# Mutations of a minibinder against ribosomal protein bS20

The surface that the binder covers is a mostly helical face of small ribosomal subunit protein bS20 from Planctomycetota, a protein rich in lysine and arginine. The binder is a helical miniprotein of 94 residues. All structures and outcomes described here are model predictions, and none comes from an experiment.

Target sequence: MSKEPPVPNTESAKKRVRQNVKRNALNNWRKRQVKDQVKAFLTAVHDRDVKGAEAAFSKTVAVLDKVASTSTLHKNTVSRRKSRLHKRLKALQGAGAGATK

Starting binder sequence: PMSFAEMKARLVALMQRALPLMGEDEEIENAIRRVEALGADDAKALEFMLETAEDLLDKLDEMEDFDDPEKRAEVEELEREADELISEVERRLQ

Each round mutates the running best and is compared with it. Mutations always belong to the binder. The starting design is the first running best, and it cannot be placed on the target with confidence.

1. Glu54Gly in helix 3, with Gln94Asp at the C-terminus, scores below the starting design. Neither design has a reliable pose, so contacts cannot explain the difference. Glycine removes a negative charge and tends to destabilize helices, either of which could contribute.

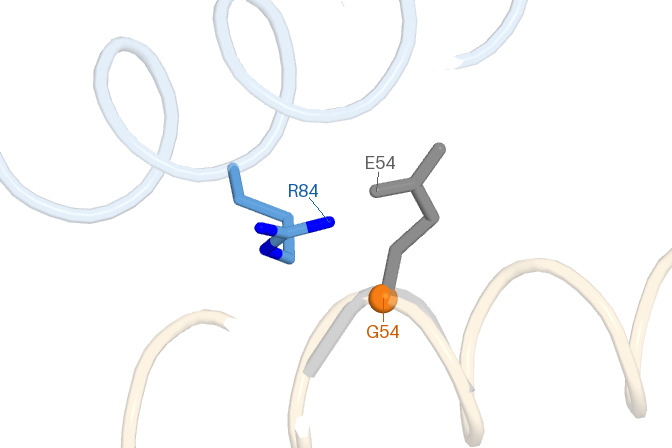
Glu54Gly near target Arg84 in overlaid models, with the old side chain gray, the new one orange and target residues blue. The close-ups each come from a single predicted structure, whose polar contacts are dashed; the discussion ignores those that don't recur across predictions.

2. Glu54Ala, paired with Ser87Arg in helix 4, is predicted to weaken binding. The placement remains uncertain. Alanine suits a helix, but the pair removes an acid and adds a base, which may be unfavorable against so positive a target.

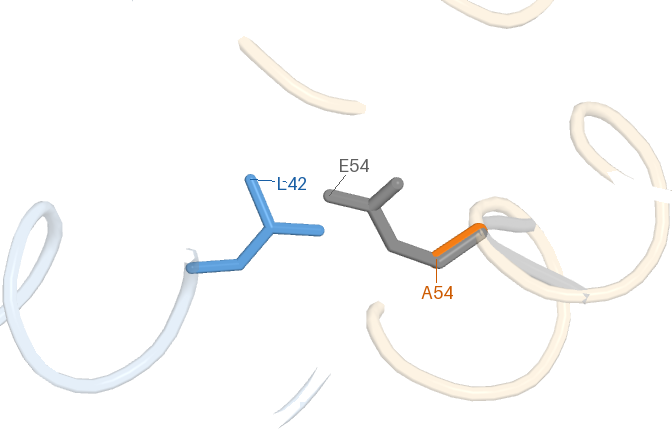
Glu54Ala and target Leu42 in overlaid models.

3. Glu54Asp and Met63Trp in helix 3, with Phe66Gln in the following loop, score about level with the starting design, which is retained. Aspartate keeps the negative charge on a shorter side chain. With no dependable pose, none of the three can be assigned an interface role.

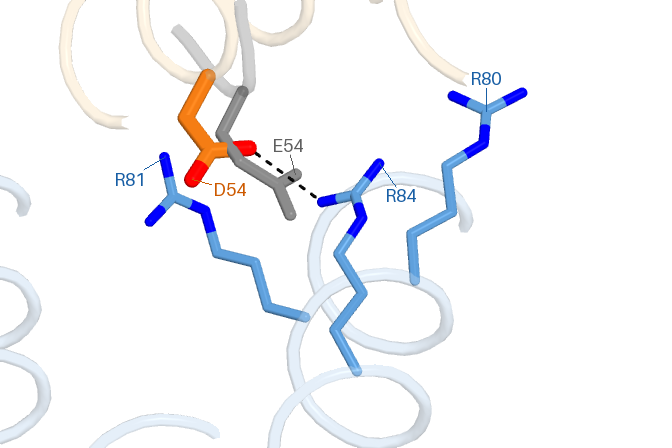
Glu54Asp with target Arg80, Arg81 and Arg84.

4. Asp83Phe in helix 4 and the terminal Gln94Asn are together expected to reduce affinity. Again there are no trustworthy contacts to consult. The loss of another acid is a possible cause, and the starting design remains the running best.

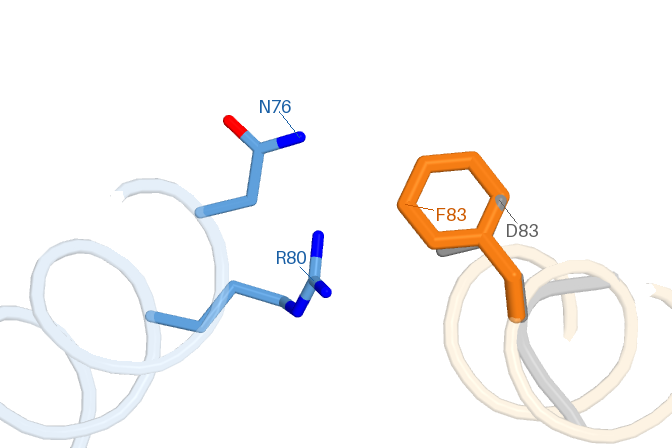
Asp83Phe with target Asn76 and Arg80 in overlaid models.

5. Leu11Gly in helix 1 and Leu50Ile in helix 3 are predicted to strengthen binding, and both are carried forward. The binder now takes a defined position, with its Glu54 among target Arg80, Arg81 and Arg84. The new residues explain little themselves: Gly11 has no consistent contact, and Ile50 only grazes target Arg88. An indirect effect on how the helices pack is possible.

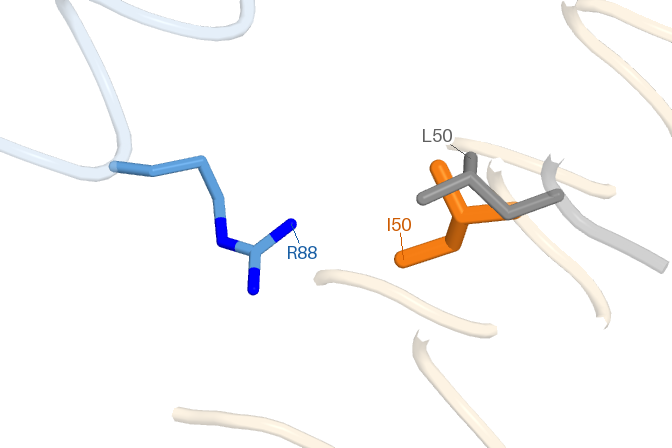
Leu50Ile and target Arg88.

6. With Glu54Gln and the helix 4 mutation Leu93Val, the design scores far below the running best. The complex loses its defined pose. Glu54 forms salt bridges with target Arg80 and Arg84 and lies against Arg81, whereas Leu93 only brushes Arg88. Glutamine has nearly the shape of glutamate but no charge, so the lost ion pairs are the likelier cause, although the valine is not tested separately.

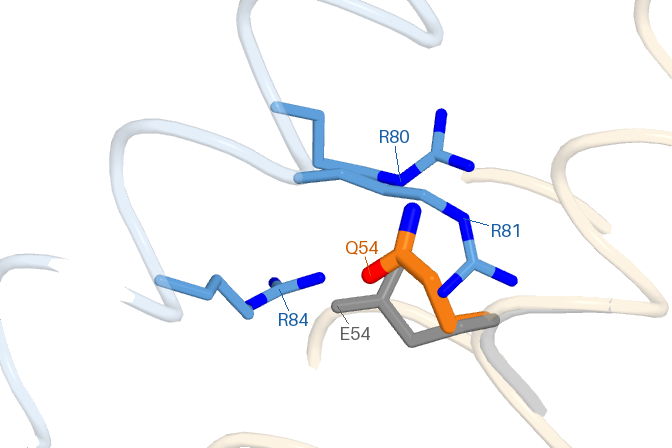
Glu54Gln with target Arg80, Arg81 and Arg84 in overlaid models.

7. Glu47Gln and Glu51Leu in helix 3, with Glu79Lys in helix 4, are expected to enhance affinity, and all three join the running best. The pose shifts. Gln47 keeps its contact with target Leu42 but gives up His46 and a salt bridge to Arg88. Position 51 trades Leu42 and a salt bridge to Arg81 for packing against target Lys35, Val38 and Lys39. Leucine plausibly suits this patch because valine and the stems of the lysines are nonpolar. Position 79 has no lasting contact in either form.

Elsewhere, binder Ile50 settles against target Leu42, Asp61 rests on Thr77, and Ser87 hydrogen-bonds to Arg84. Three acids are gone from the binder, which suggests that the placement of charge matters more than its total.

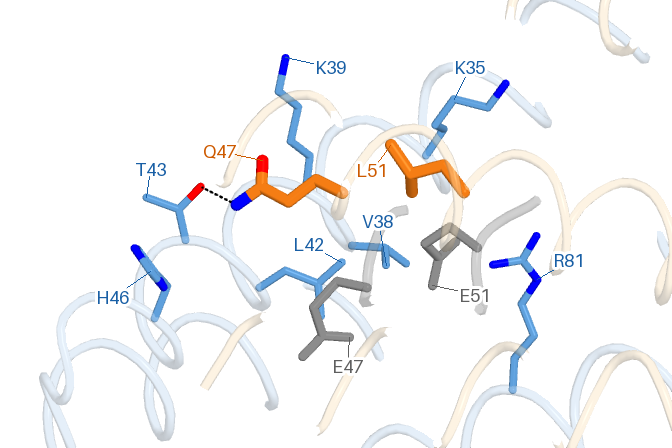
Glu51Leu and Glu47Gln with target Lys35, Val38, Lys39, Leu42, Thr43, His46 and Arg81.

8. Glu27His in helix 2 and Asp58Tyr in helix 3 are predicted to weaken binding greatly. The variant can no longer be placed reliably. Glu27 makes only glancing contact with target Asn28, but Asp58 sits against Thr77 and pairs with both Arg80 and Arg81. A bulky, neutral ring cannot replace those salt bridges, making position 58 the more probable source of the loss.

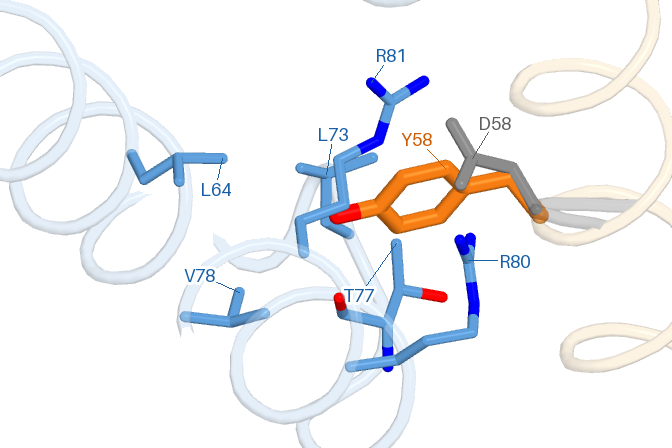
Asp58Tyr with target residues including Thr77, Arg80 and Arg81 in overlaid models.

9. The combination of Ile50Leu and Asp61Glu in helix 3 with Glu90Asn in helix 4 scores far below the running best. Leu50 still meets target Leu42. The longer Glu61 keeps its bonds to target Thr77 and Arg80, and reaches His74 in place of Asn76. The clearest loss is at position 90, where salt bridges to target Arg84 and Arg88 give way to faint contact by a shorter, neutral amide. Binder Leu93 also leaves target His46, while Gln47 gains a hydrogen bond to the Leu42 backbone. A loosened hold by helix 4 may account for the result.

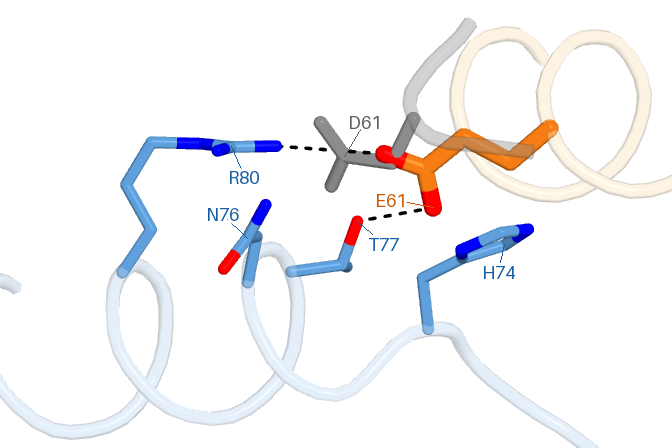
Asp61Glu with target His74, Asn76, Thr77 and Arg80.

10. A variant carrying Leu57Tyr in helix 3 and Ile86Glu in helix 4 is expected to reduce affinity. Tyr57 lies against target Arg80, as the leucine does. Glu86 keeps the packing on target Arg84 and adds salt bridges to Arg80 and Arg84. Binder Asp83 also pairs with Arg80 and Glu54 with Arg81, but Asp61 loses its bridge to Arg80 and its packing on Thr77. The added pairs may simply compete with an existing one for the same arginine.

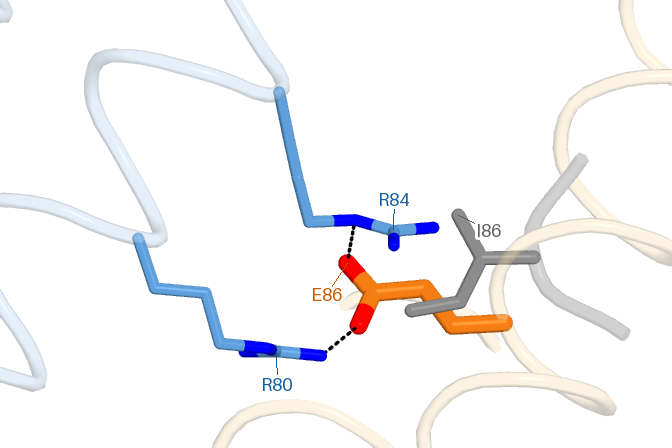
Ile86Glu with target Arg80 and Arg84.

11. Glu62Lys in helix 3, together with Leu93Val, is predicted to weaken binding sharply. Glu62 forms a salt bridge with target Lys31, whereas Lys62 puts a like charge beside it, despite finding a hydrogen bond to the Thr72 backbone. Leu93 now packs against target His46 and bonds to it through the backbone, but the shorter valine scarcely reaches it. Binder Asp58 also loses both arginine bridges, gaining a hydrogen bond to Thr77. Repulsion at one end of the interface and poorer packing at the other could both contribute.

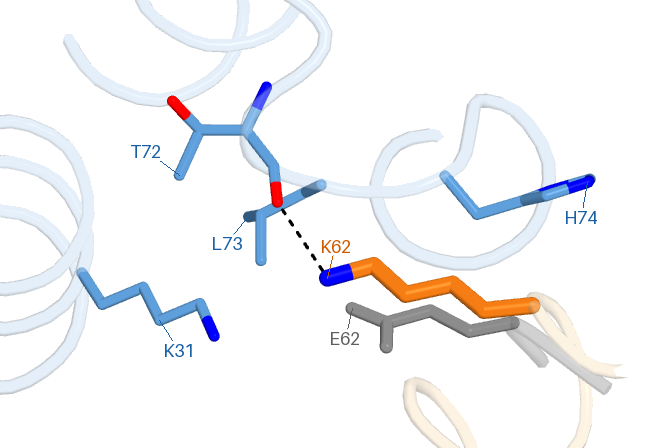
Glu62Lys with target Lys31, Thr72, Leu73 and His74.

12. Leu57Asn and Ser87Gly yield a design that scores far below the running best. Asn57 hardly touches target Arg80, against which the leucine packs, and Gly87 lacks the hydroxyl for a hydrogen bond to Arg84. The pose moves: binder Glu54 and Asp58 both lose their bridges to Arg80, and Asp58 slides from Thr77 to Lys31. Both new residues are also poor helix formers, which may compound their short reach.

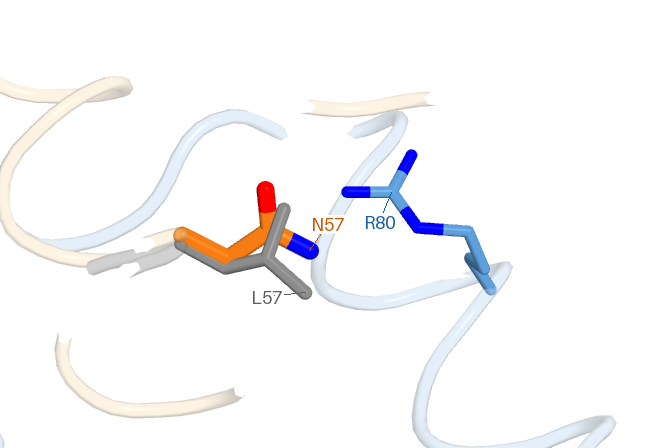
Leu57Asn and target Arg80 in overlaid models.

13. Glu90Lys and Arg91Lys, neighbors in helix 4, are expected to reduce affinity substantially. No reliable pose survives. Arg91 only skims target Arg88, and lysine preserves its charge. Position 90, by contrast, changes from an acid bridging target Arg84 and Arg88 to a base that they would repel. Together with round 9, this suggests that the site favors a negative charge.

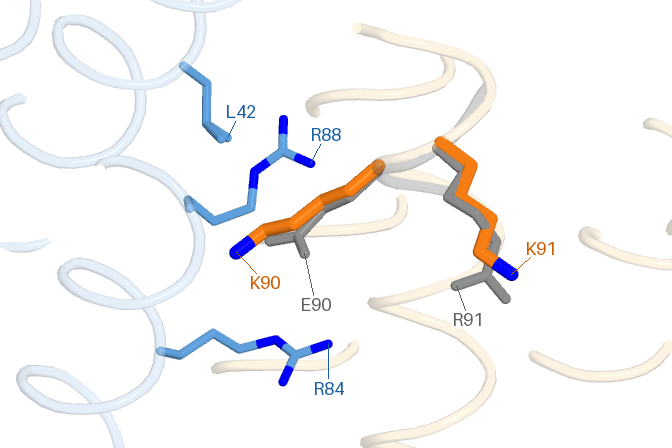
Glu90Lys and Arg91Lys with target Leu42, Arg84 and Arg88 in overlaid models.

14. Asp58Glu, Ile86Glu and Gln94Ala leave predicted binding essentially unchanged, and none is kept. Glu58 retains target Thr77 and Arg81, reaches Leu73, and exchanges its bridge to Arg80 for one to Lys31. Glu86 adds a bridge to target Arg84, while Ala94 gives up most of the glutamine's contact with Arg88. Other pairs are reshuffled, with binder Asp55 losing Arg81 and Glu90 losing Arg88, so gains and losses may cancel. Since Glu86 also appears here, round 10 may owe its decline more to the tyrosine.

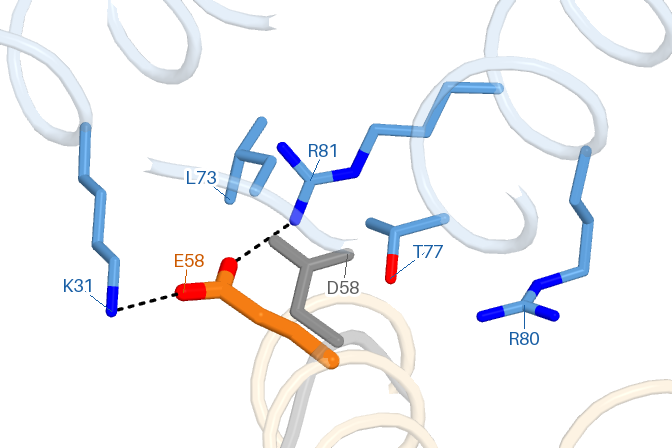
Asp58Glu with target Lys31, Leu73, Thr77, Arg80 and Arg81.

15. Leu57Gln with Ser87Asp scores above the running best and replaces it. Gln57 preserves the packing against target Arg80 and adds a hydrogen bond to it. Glutamine is one methylene longer than the asparagine of round 12, which may let it do both. Binder Asp87 turns the serine's hydrogen bond into salt bridges with target Arg84 and target Lys87, and binder Glu54 moves a bridge from Arg80 to Arg81. Both mutations complement the basic surface, and their contributions cannot be separated.

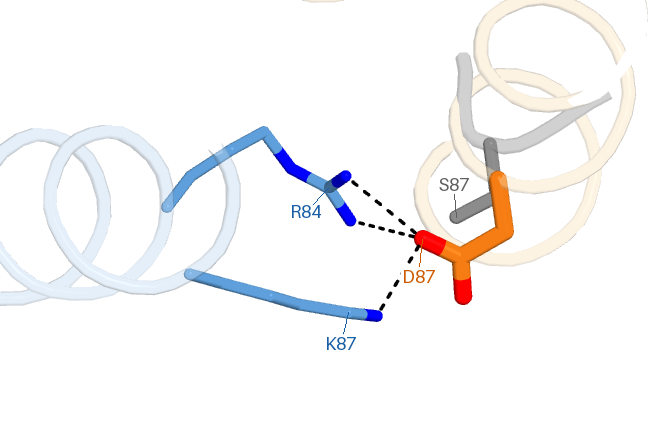
Binder Ser87Asp with target Arg84 and Lys87.

16. Asp87Glu and Leu93Phe are predicted to strengthen binding, and the pair is carried forward. Binder Glu87 keeps the bridge to target Lys87 but releases Arg84, as does binder Glu90. Phe93 maintains the packing and backbone hydrogen bond at target His46 and extends to Leu42. Nearby, binder Gln47 gains hydrogen bonds to target Thr43 and the Lys39 backbone, while Glu54 now packs on Arg84. The larger ring probably fills this nonpolar corner better, consistent with the poor showing of both Val93 variants, although the mutation is not isolated.

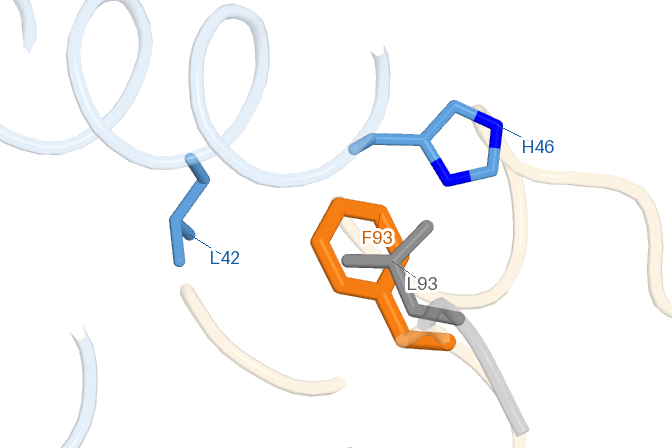
Leu93Phe with target Leu42 and His46.

17. Asp58Ala and Arg91Asp together score below the running best. Ala58 forfeits the salt bridges to target Arg80 and Arg81 and most of the contact with Thr77. Asp91 gains a bridge to target Arg88, where the arginine has no stable contact. However, binder Glu54 loses its bridges to Arg81 and Arg88, and Leu51 comes away from Leu42. One new pair at the edge apparently does not repay these central losses.

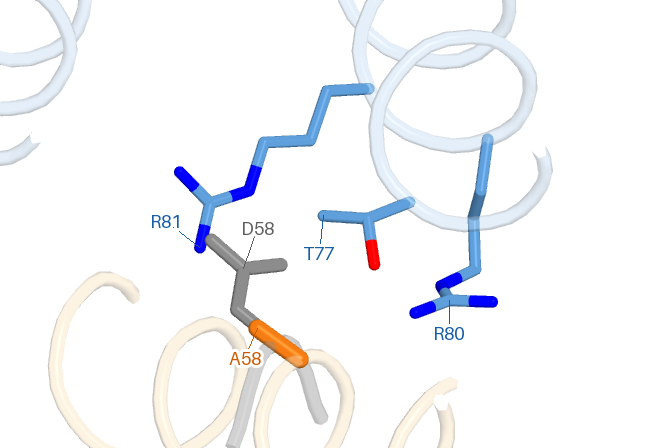
Asp58Ala with target Thr77, Arg80 and Arg81.

18. Glu54Gln, Glu62His and Arg91Asp are expected to reduce affinity by a wide margin, and the running best stands. Glu54 bridges target Arg81, Arg84 and Arg88, whereas Gln54 keeps only packing and a backbone hydrogen bond at Arg81. His62 lies against target Leu73 and His74 instead of pairing with Lys31, and Asp91 finds no steady partner this time. Hydrogen bonds appear at binder Asp58 and Asp83, but Leu51, Asp55 and Gln57 each lose an interaction. As in round 6, neutralizing position 54 is a likely contributor.

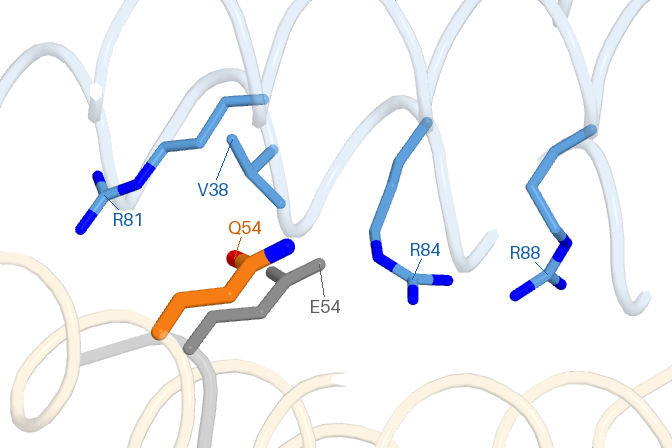
Glu54Gln with target Val38, Arg81, Arg84 and Arg88.

The best design overall comes from round 16. It scores far above the starting design and has a confidently predicted interface. It differs from the start by Leu11Gly, Glu47Gln, Leu50Ile, Glu51Leu, Leu57Gln, Glu79Lys, Ser87Glu and Leu93Phe.

Final binder sequence: PMSFAEMKARGVALMQRALPLMGEDEEIENAIRRVEALGADDAKALQFMILTAEDLQDKLDEMEDFDDPEKRAEVEELKREADELIEEVERRFQ

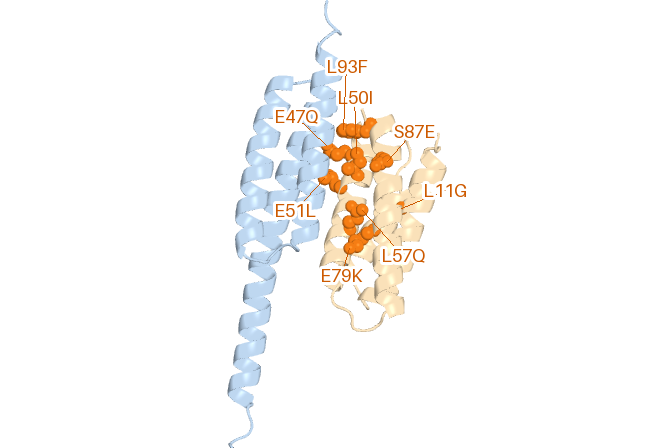
The final complex, with the target pale blue, the binder pale orange and the side chains that differ from the start as orange spheres.

Against this target, the predictions favor acids on helices 3 and 4 facing Arg80, Arg81, Arg84 and Arg88. Binder Glu54, Asp58 and Glu90 have the most support, with Asp55, Asp61 and Asp83 completing the network. At the margins, binder Glu62 pairs with target Lys31 and binder Glu87 with target Lys87. Position 57 appears to suit glutamine, which can both pack against and hydrogen-bond to target Arg80.

The patch around target Val38, Leu42 and His46 favors nonpolar side chains, supplied by binder Ile50, Leu51 and Phe93, with Gln47 hydrogen-bonding at its rim. The predictions disfavor designs that neutralize positions 54, 58 or 90, place lysine at 62 or 90, or shorten the side chain at 93. Extra acids beside arginines that already have partners bring no evident gain. Because every round combines mutations, these preferences are inferred from recurring patterns and modelled contacts.